Target, a bacterial carbonic anhydrase: MEHLIEGYRVYREKRWPELRALHRSLAQRGQAPQTLVIACADSRVDPATIFNADPGELFVVRNVANLAPPFEEAPGFHGVSAAIEFAVTQLQVQTIVVMGHAQCGGVAAALDDHVRDPHSFLDAWIGLLDTAKERVIHLDGDRHSALEYESIRVTLENLATFPFIQKAMRERDLKLVGMHYGVADGSLELLDTETGDFNPVL

Starting binder, a nanobody (VHH): EVQLVESGGGLVQPGGSLRLSCTASGMIFILSSMGWYRQAPGNQRELAATIYPGGSTKYADSVKGRFTISRDKNTVYLQMNSLKPEDTAVYYCHLKSNILTLGGDEYWGQGTQVTVSS

In silico complex, binder last:
């Protein structure tokens, strides 16, 4: 705990003077991010750091393996789905980014052939990767990497099942983006609609 | 490159029917709208029908009730009934992706001629 408070003191001393005017403006007018980022909770893949973003630029949802479930008509306690709804209907973001990454622990868990526990929250959540796993399990080569990319495609497909996303795509040209971040080398790749593959940005 | 392969055009009598089809290659299909635009000689290209992600549709007023757009995965169909001479045009398959890339998000077919004449 003490090192977190010390980190805050450093932020307050070194960063806050430069950010104060921006934060004052955001407090007065409210936030207006143009981008929702769905990213992994992995400690190595913070969207604000990777995108060099200022406060107010991104609305961010983080979870294990950067997933979104398909739309469910009977809402339960769906933190990811509620955040997506808020971003699309209230904040009216112009873009949804799904950012997967190399060496994802959730992908590794999905490829592990352990007997799933029906009472495990983690096992149930990783089950969202079953469709992606079926698409890649028969491939030769690096199945871990293949599942990293396919999970992004499946998450984009799941987003398209939400009625308010369909409406936003139709009425205001809401765009979706698939991205893959290389933890070891800092690379960033984009999903290409023409090939269905990921291509580097640099 | 996304390729749009069109078929089904031709010559038909007034009151007749034609069915156009268009198949797209290499796409995440549920994240795109597909449709048909038409261009008569000397006119601008205009929307005839579009089907959006999630299945909702839009028609030009001039074809509503006579044309029906439908989609099966990467193939879009335009059923054209009760055809009139004013429906004579080149019909272009159109795809617009909701996936943002460094490249383009809009693609066109080569066009297929529809002629409604006695």
């Amino acid at each position: 705990m003490e090192h977190l408070i010390e980190g805050y003191r450093v932020y307050r001393e070194k960063r806050w003077p430069e950010l104060r005017a921006l934060h004052r403006s955001l407090a007065q007018r409210g936030q207006a991010p143009q981008t929702l980022v769905i990213a992994c909770a992995d400690s190595r893949v913070d969207p604000a750091t990777i995108f060099n973003a200022d406060p107010g630029e991104l609305f961010v949802v983080r979870n294990v393996a950067n997933l979104a479930p398909p739309f469910e008509e009977a809402p339960g306690f769906h933190g990811v789905s509620a955040a997506i709804e808020f971003a699309v209907t209230q904040l009216q973001v112009q873009t949804i980014v799904v950012m997967g990454h190399a060496q994802c622990g959730g992908v590794a868990a999905a490829l592990d052939d352990h007997v799933r526990d029906p009472h495990s929250f983690l096992d149930a959540w990783i089950g969202l990767l079953d469709t992606a796993k079926e698409r890649v399990i028969h491939l030769d080569g690096d199945r871990h990497s293949a599942l990293e990319y396919e999970s992004i495609r499946v998450t984009l497909e799941n987003l398209a099942t939400f009625p308010f996303i369909q409406k936003a795509m139709r009425e205001r040209d809401l765009k979706l983006v698939g991205m893959h971040y290389g933890v070891a080398d800092g690379s960033l790749e984009l999903l290409d609609t023409e090939t269905g593959d990921f291509n580097p940005v640099l | 490159e996304v390729q749009l392969v069109e078929s089904g055009g031709g010559l038909v009598q007034p009151g007749g029917s034609l069915r156009l089809s268009c198949t797209a290659s290499g796409m995440i299909f549920i994240l795109s709208s597909m449709g048909w635009y038409r261009q008569a000689p000397g006119n601008q290209r205009e929307l005839a029908a579009t089907i959006y992600p999630g299945g909702s549709t839009k028609y030009a007023d001039s074809v509503k009730g006579r044309f029906t757009i439908s989609r099966d995965k990467n193939t879009v169909y335009l059923q054209m009934n009760s055809l009139k001479p004013e429906d004579t045009a080149v019909y272009y398959c159109h795809l617009k992706s909701n996936i943002l890339t460094l490249g383009g998000d809009e693609y066109w077919g080569q066009g297929t001629q529809v002629t409604v004449s006695s």

The site centred on a target strand, K175 to V177, whose backbone was hydrogen-bonded to that of the binder's CDR3. Nearby, a helical surface presented L156, A160, M169 and R170 to CDR1 and CDR2, while the strand and turn from L190 to G196 met CDR1, CDR3 and the binder's N-terminus. Residues are numbered sequentially along each chain, without an antibody numbering scheme.

Every structure and every effect on binding described here was predicted by computation, not measured. Each mutant was built from and compared with the parent, meaning the best design up to that point.

## Mutant 1: Y52W+D105Y

In CDR2, Y52 rested against the target's R170. In CDR3, D105 formed a salt bridge with target K175 while lying near the like charge of target D173. The mutant scored far below the parent. It could not be placed on the target with confidence, so there were no new contacts to read. A bulkier ring at 52 or the loss of charge at 105 could have been responsible.

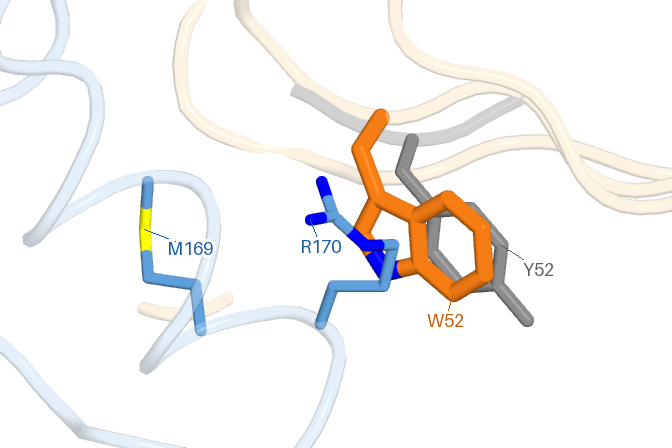
Y52W beside target M169 and R170, with the old side chain in gray, the new one in orange and target residues in blue. Here and below, any dashes link polar atoms that lie close in one sampled model; the description keeps to bonds found in a majority of the models.

## Mutant 2: L31Y+T101S

L31 of CDR1 sat against L156 and A160 on a target helix, and T101 of CDR3 touched target D192. This pair also fell far below the parent, and no reliable binding geometry emerged. Tyrosine may have been too large and polar for the hydrophobic patch under position 31, although its effect was not separated from that of T101S.

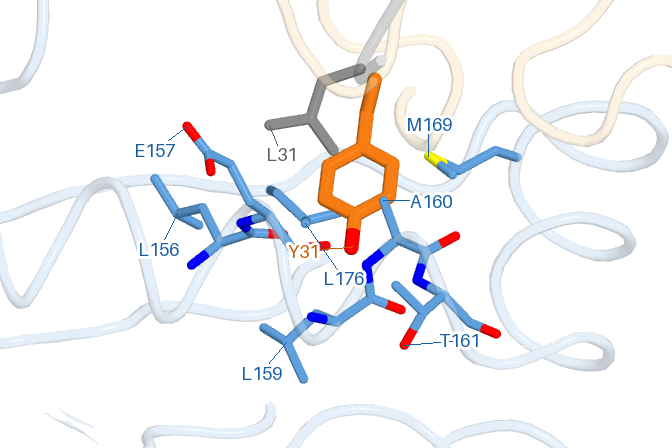
L31Y laid onto the parent's pose, among target residues including L156, A160, M169 and L176.

## Mutant 3: L31I+I99F

L31 contacted the target's L156 and A160, while I99 in CDR3 lay against its L176 and T193. Together the mutations scored below the parent. I31 now touched A160 and M169, F99 added L156 to the old contacts at its position, and binder I28 reached target T195 and G196. These added contacts did not explain the drop. The two mutated side chains faced the same patch, so crowding was one possibility.

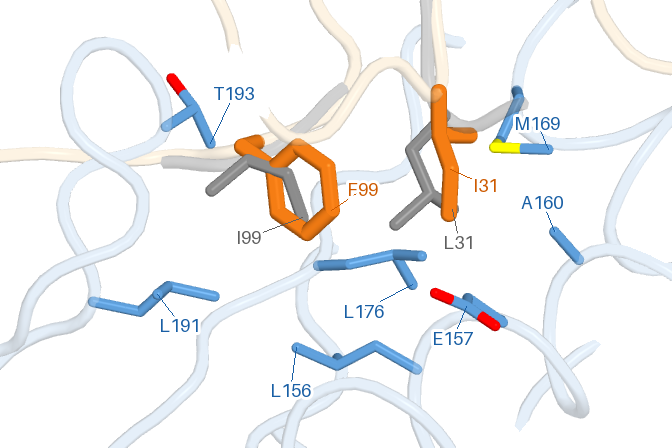
L31I+I99F with target residues including L156, A160, M169, L176 and T193.

## Mutant 4: L102P+D105N

Both positions were in CDR3, where L102 leaned on target L190 and D105 paired with target K175. The result was far below the parent, with no trustworthy model of the complex. Proline restricts the backbone and removes its amide hydrogen, which may have distorted the loop. Asparagine keeps roughly the shape of aspartate but gives up its charge, so either mutation could have done harm.

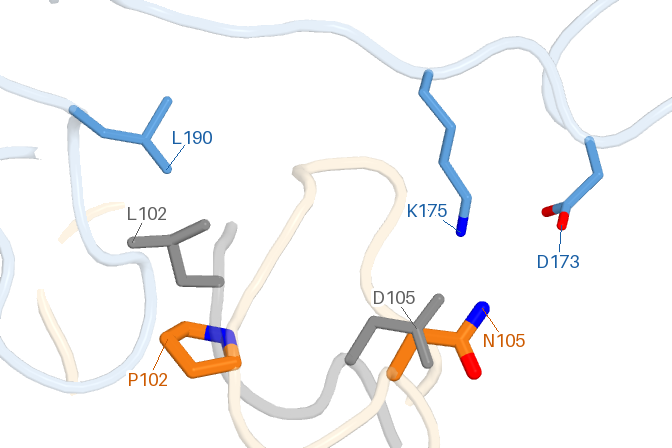
L102P+D105N with target D173, K175 and L190.

## Mutant 5: I28F+L100E

I28 in CDR1 touched target L191. L100 in CDR3 lay across target K175 and V177, its backbone hydrogen-bonded to that of L176. The mutant scored above the parent, and both mutations were carried forward.

F28 kept L191 and also reached target R153. E100 gave up V177 but retained the K175 contact and the backbone bond. Elsewhere, binder N98 gained a hydrogen bond to the backbone of target M169, and binder K96 was no longer close to the like charge of K175. Binder I99 lost L176, and Y107 lost its hydrogen bond to target E194. An aromatic ring can lie favorably against arginine, and an acid may suit the surroundings of a lysine, though E100 showed no salt bridge. Neither mutation could be credited alone.

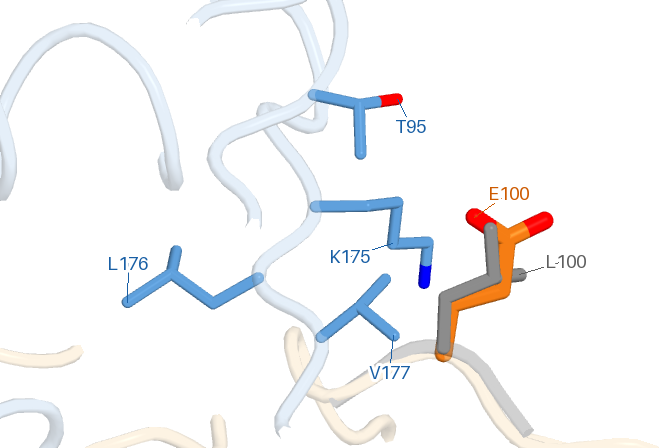
L100E with target T95, K175, L176 and V177.

## Mutant 6: F28L+D105E

F28 lay against the target's R153 and L191, and D105 bridged to its K175, near D173. This mutant scored about level with the parent and was not kept. L28 instead contacted target T193 and E194, with a backbone hydrogen bond to T193, and binder M27 took up the contact with R153. E105 preserved the salt bridge without sitting close to D173. CDR1 seemed able to rearrange, and the longer acid seemed acceptable, although opposing effects could have cancelled.

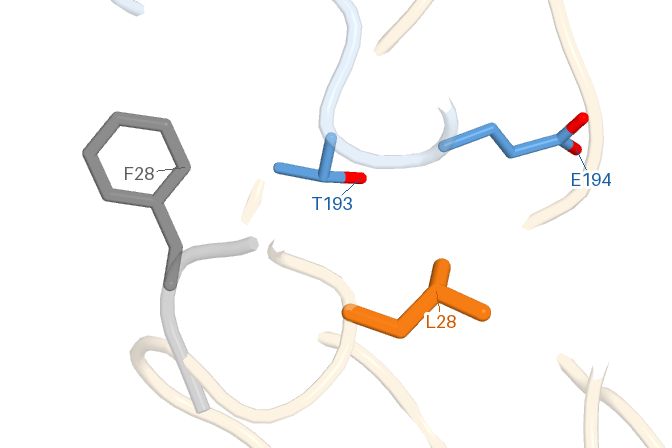
F28L with target T193 and E194, the parent laid onto the mutant's pose.

## Mutant 7: P53I

P53 in CDR2 rested on target M169. With isoleucine there, the design scored below the parent. I53 still touched M169 and binder I99 regained L176, but other contacts disappeared: the hydrogen bonds from binder E1 to E194 and from M27 to T193, and the packing of I30 on A160. Proline's rigidity may have helped to seat the binder in a way that a flexible hydrophobic residue did not.

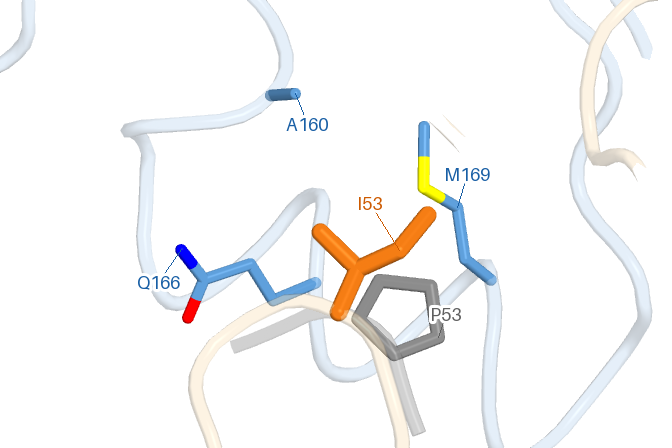
P53I with target A160, Q166 and M169.

## Mutant 8: L31I

In this parent, L31 was nestled among target L156, A160, M169 and L176. The single mutation scored above the parent and was retained. I31 kept all of these partners except L176. CDR1 also adjusted: F28 replaced M27 in the backbone bond to target T193 and touched T195, while F29 met R153. Binder E1 lost its bond to E194.

Isoleucine branches closer to the backbone than leucine, which may have settled the loop more comfortably on the helix. The same mutation had been part of mutant 3, so that earlier drop probably came from I99F or from the different background.

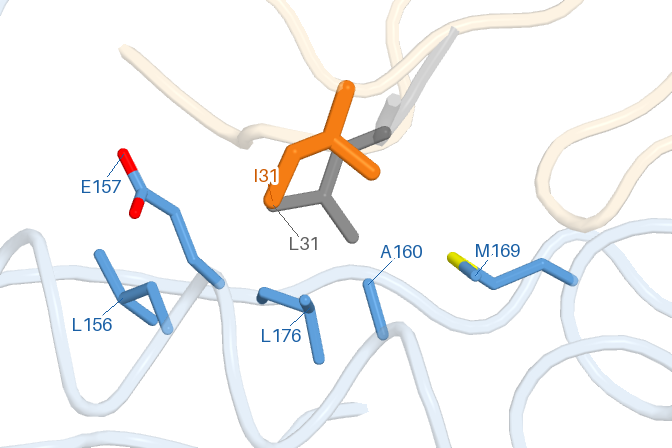
L31I with target L156, E157, A160, M169 and L176.

## Mutant 9: D105Y

Binder D105 still held its salt bridge to target K175, close to D173. Tyrosine put the design below the parent. Y105 only grazed K175, and a new contact between binder I31 and target L176 did not compensate. Because this mutation stood alone, it suggested that the attraction to K175 was worth more than relief from the repulsion of D173.

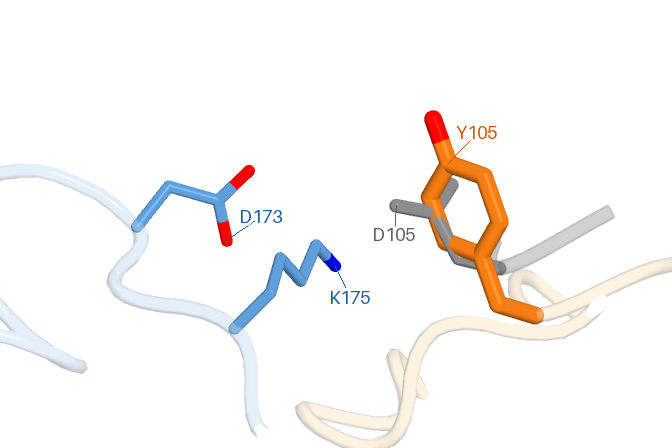
D105Y with target D173 and K175.

## Mutant 10: T101A

T101 in CDR3 made only glancing contact with the target's L190 to T193. The alanine mutant came in below the parent. A101 brushed the same residues, so the contacts offered no explanation. Threonine favors extended backbone conformations more than alanine does, and it may have supported the shape of CDR3.

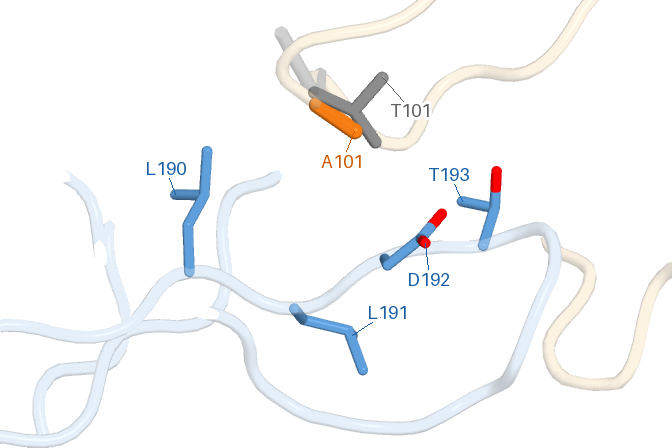
T101A with target L190, L191, D192 and T193.

## Mutant 11: F28I+Y52T

F28 touched target T195 and shared a backbone hydrogen bond with T193, while Y52 lay against target R170. The double mutant scored far below the parent, and its position on the target was too uncertain to interpret. Removing aromatic rings from CDR1 and CDR2 at once may have cost too much packing. Since the starting design had docked with I28, Y52T was the likelier suspect, but it was not isolated.

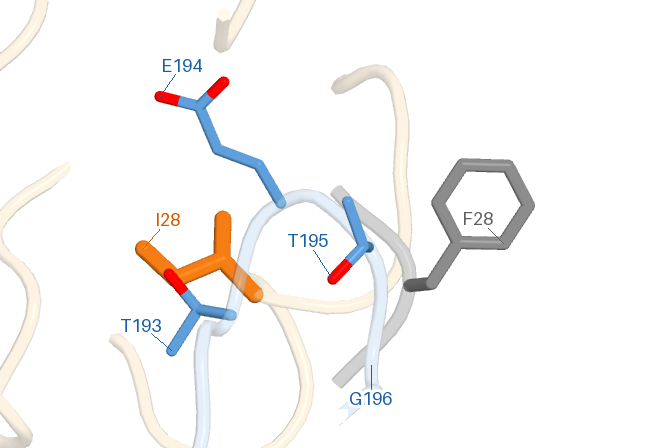
F28I laid onto the parent's pose, with target T193, E194, T195 and G196.

## Mutant 12: I30S+G103S

Neither I30 in CDR1 nor G103 in CDR3 had a consistent contact with the target in this parent. The mutant scored above the parent and replaced it. S30 lightly brushed target A160, and S103 still had no regular partner. Binder E1 and M27 recovered their backbone hydrogen bonds to E194 and T193, and F28 left its T193 bond and T195 to take over R153 from F29.

Any benefit was probably indirect. Serine at 30 may have removed poorly buried hydrophobic surface, and serine at 103 may have made the loop less flexible. Their contributions were not separated.

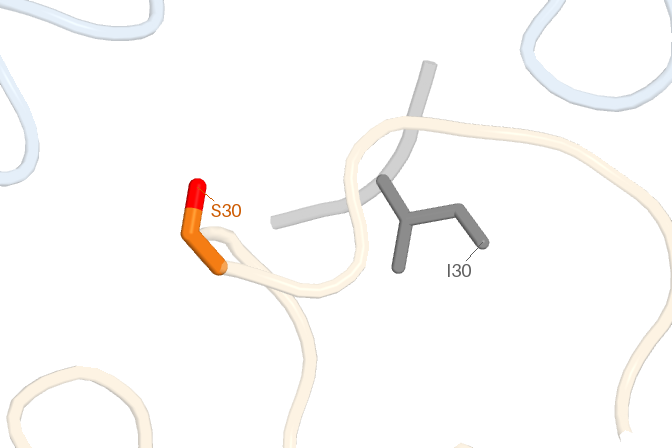
I30S with the parent laid onto the mutant's pose and no target residue near enough to draw.

## Mutant 13: Y52F

The binder's Y52 lay alongside target R170. Removing its hydroxyl left the score essentially unchanged, and the parent stayed. F52 made the same contact, which suggested that the ring supplied the useful interaction and the hydroxyl added little.

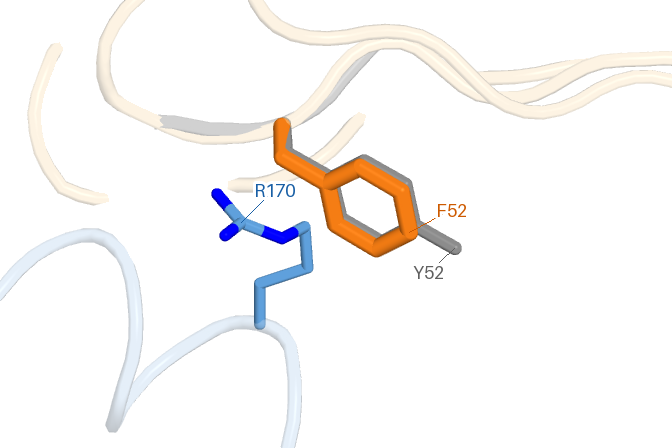
Y52F with target R170.

## Mutant 14: S56N

S56 in CDR2 was hydrogen-bonded to target R170. Asparagine scored about the same as the parent and was not adopted. N56 kept the hydrogen bond and also packed against the arginine. Both side chains offer an oxygen as an acceptor, and the extra packing apparently brought no net gain.

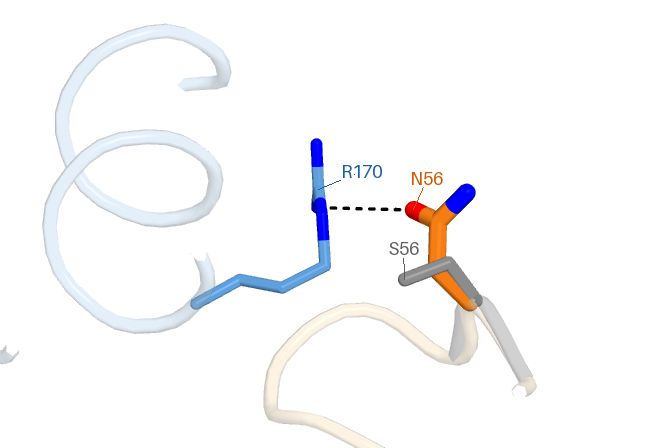
S56N with target R170.

## Mutant 15: I31M+D105Q

I31 sat on the target's L156, A160 and L176, and D105 was paired with its K175. The combination landed below the parent. M31 kept those hydrophobic contacts and extended to E157, whereas Q105 hardly reached K175. Binder F28 gained target G196, and N98 gained a hydrogen bond to the M169 backbone. The missing salt bridge was a plausible cause, in line with mutant 9, though the more flexible methionine may have contributed.

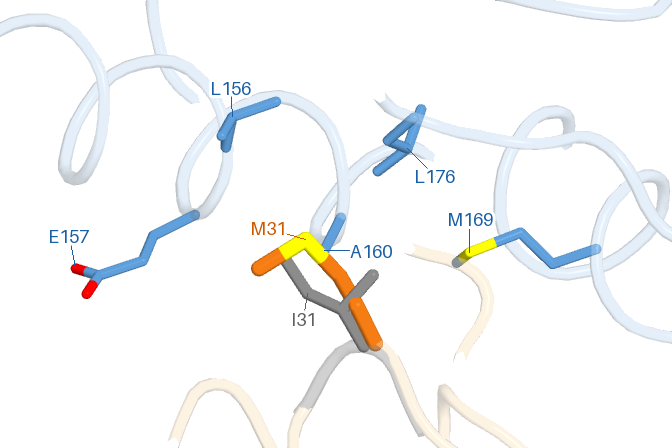
I31M with target L156, E157, A160, M169 and L176.

## Mutant 16: I31L+N98Q

I31 contacted target L156, A160 and L176. N98 in CDR3 rested on target M169, hydrogen-bonded to the backbone of L174, and paired its own backbone with that of L176. This mutant scored below the parent. L31 added M169, while Q98 kept M169 and L176 but exchanged the L174 bond for one to D173. The longer amide may have overshot its backbone partner. However, I31L also reversed a favorable mutation, so the drop could not be assigned to N98Q alone.

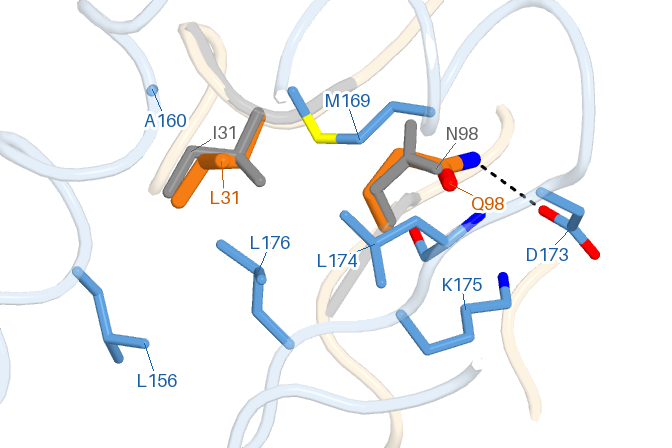
I31L+N98Q with target L156, A160, M169 and D173 to L176.

## The best design and the needs of the site

The best design overall was mutant 12: EVQLVESGGGLVQPGGSLRLSCTASGMFFSISSMGWYRQAPGNQRELAATIYPGGSTKYADSVKGRFTISRDKNTVYLQMNSLKPEDTAVYYCHLKSNIETLSGDEYWGQGTQVTVSS

It carried I28F+I30S+L31I+L100E+G103S, scored far above the starting design, and had a confidently predicted interface.

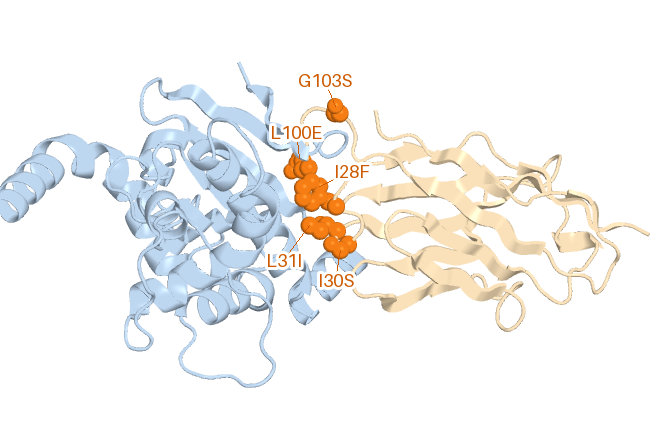
The whole final complex, with the target in pale blue, the binder in pale orange and side chains that differ from the start as orange spheres.

The predictions favored a binder whose CDR3 ran along the target strand, with S97, N98 and E100 making backbone hydrogen bonds to K175 and L176. Hydrophobic I99 and L102 covered target L191 and L190, and complementary charges flanked the strand, binder K96 pairing with D173 and an acid at 105 with K175.

In CDR1, they favored isoleucine over leucine at 31, on the patch formed by target L156, A160 and L176, and a sizeable hydrophobic residue at 28. F28, E100, S30 and S103 all arrived in pairs, so their individual value remained uncertain. In CDR2, they favored proline at 53 against M169, while R170 accepted tyrosine or phenylalanine at 52 and a small hydrogen-bond acceptor, serine or asparagine, at 56.

The clearest changes to avoid for predicted binding were replacing P53 with isoleucine, trimming T101 to alanine and removing the charge at 105, since every mutant with a neutral residue there scored below its parent. Tyrosine or methionine at 31, tryptophan or threonine at 52, glutamine at 98, phenylalanine at 99 and proline at 102 also warranted caution, though each was seen only alongside another mutation.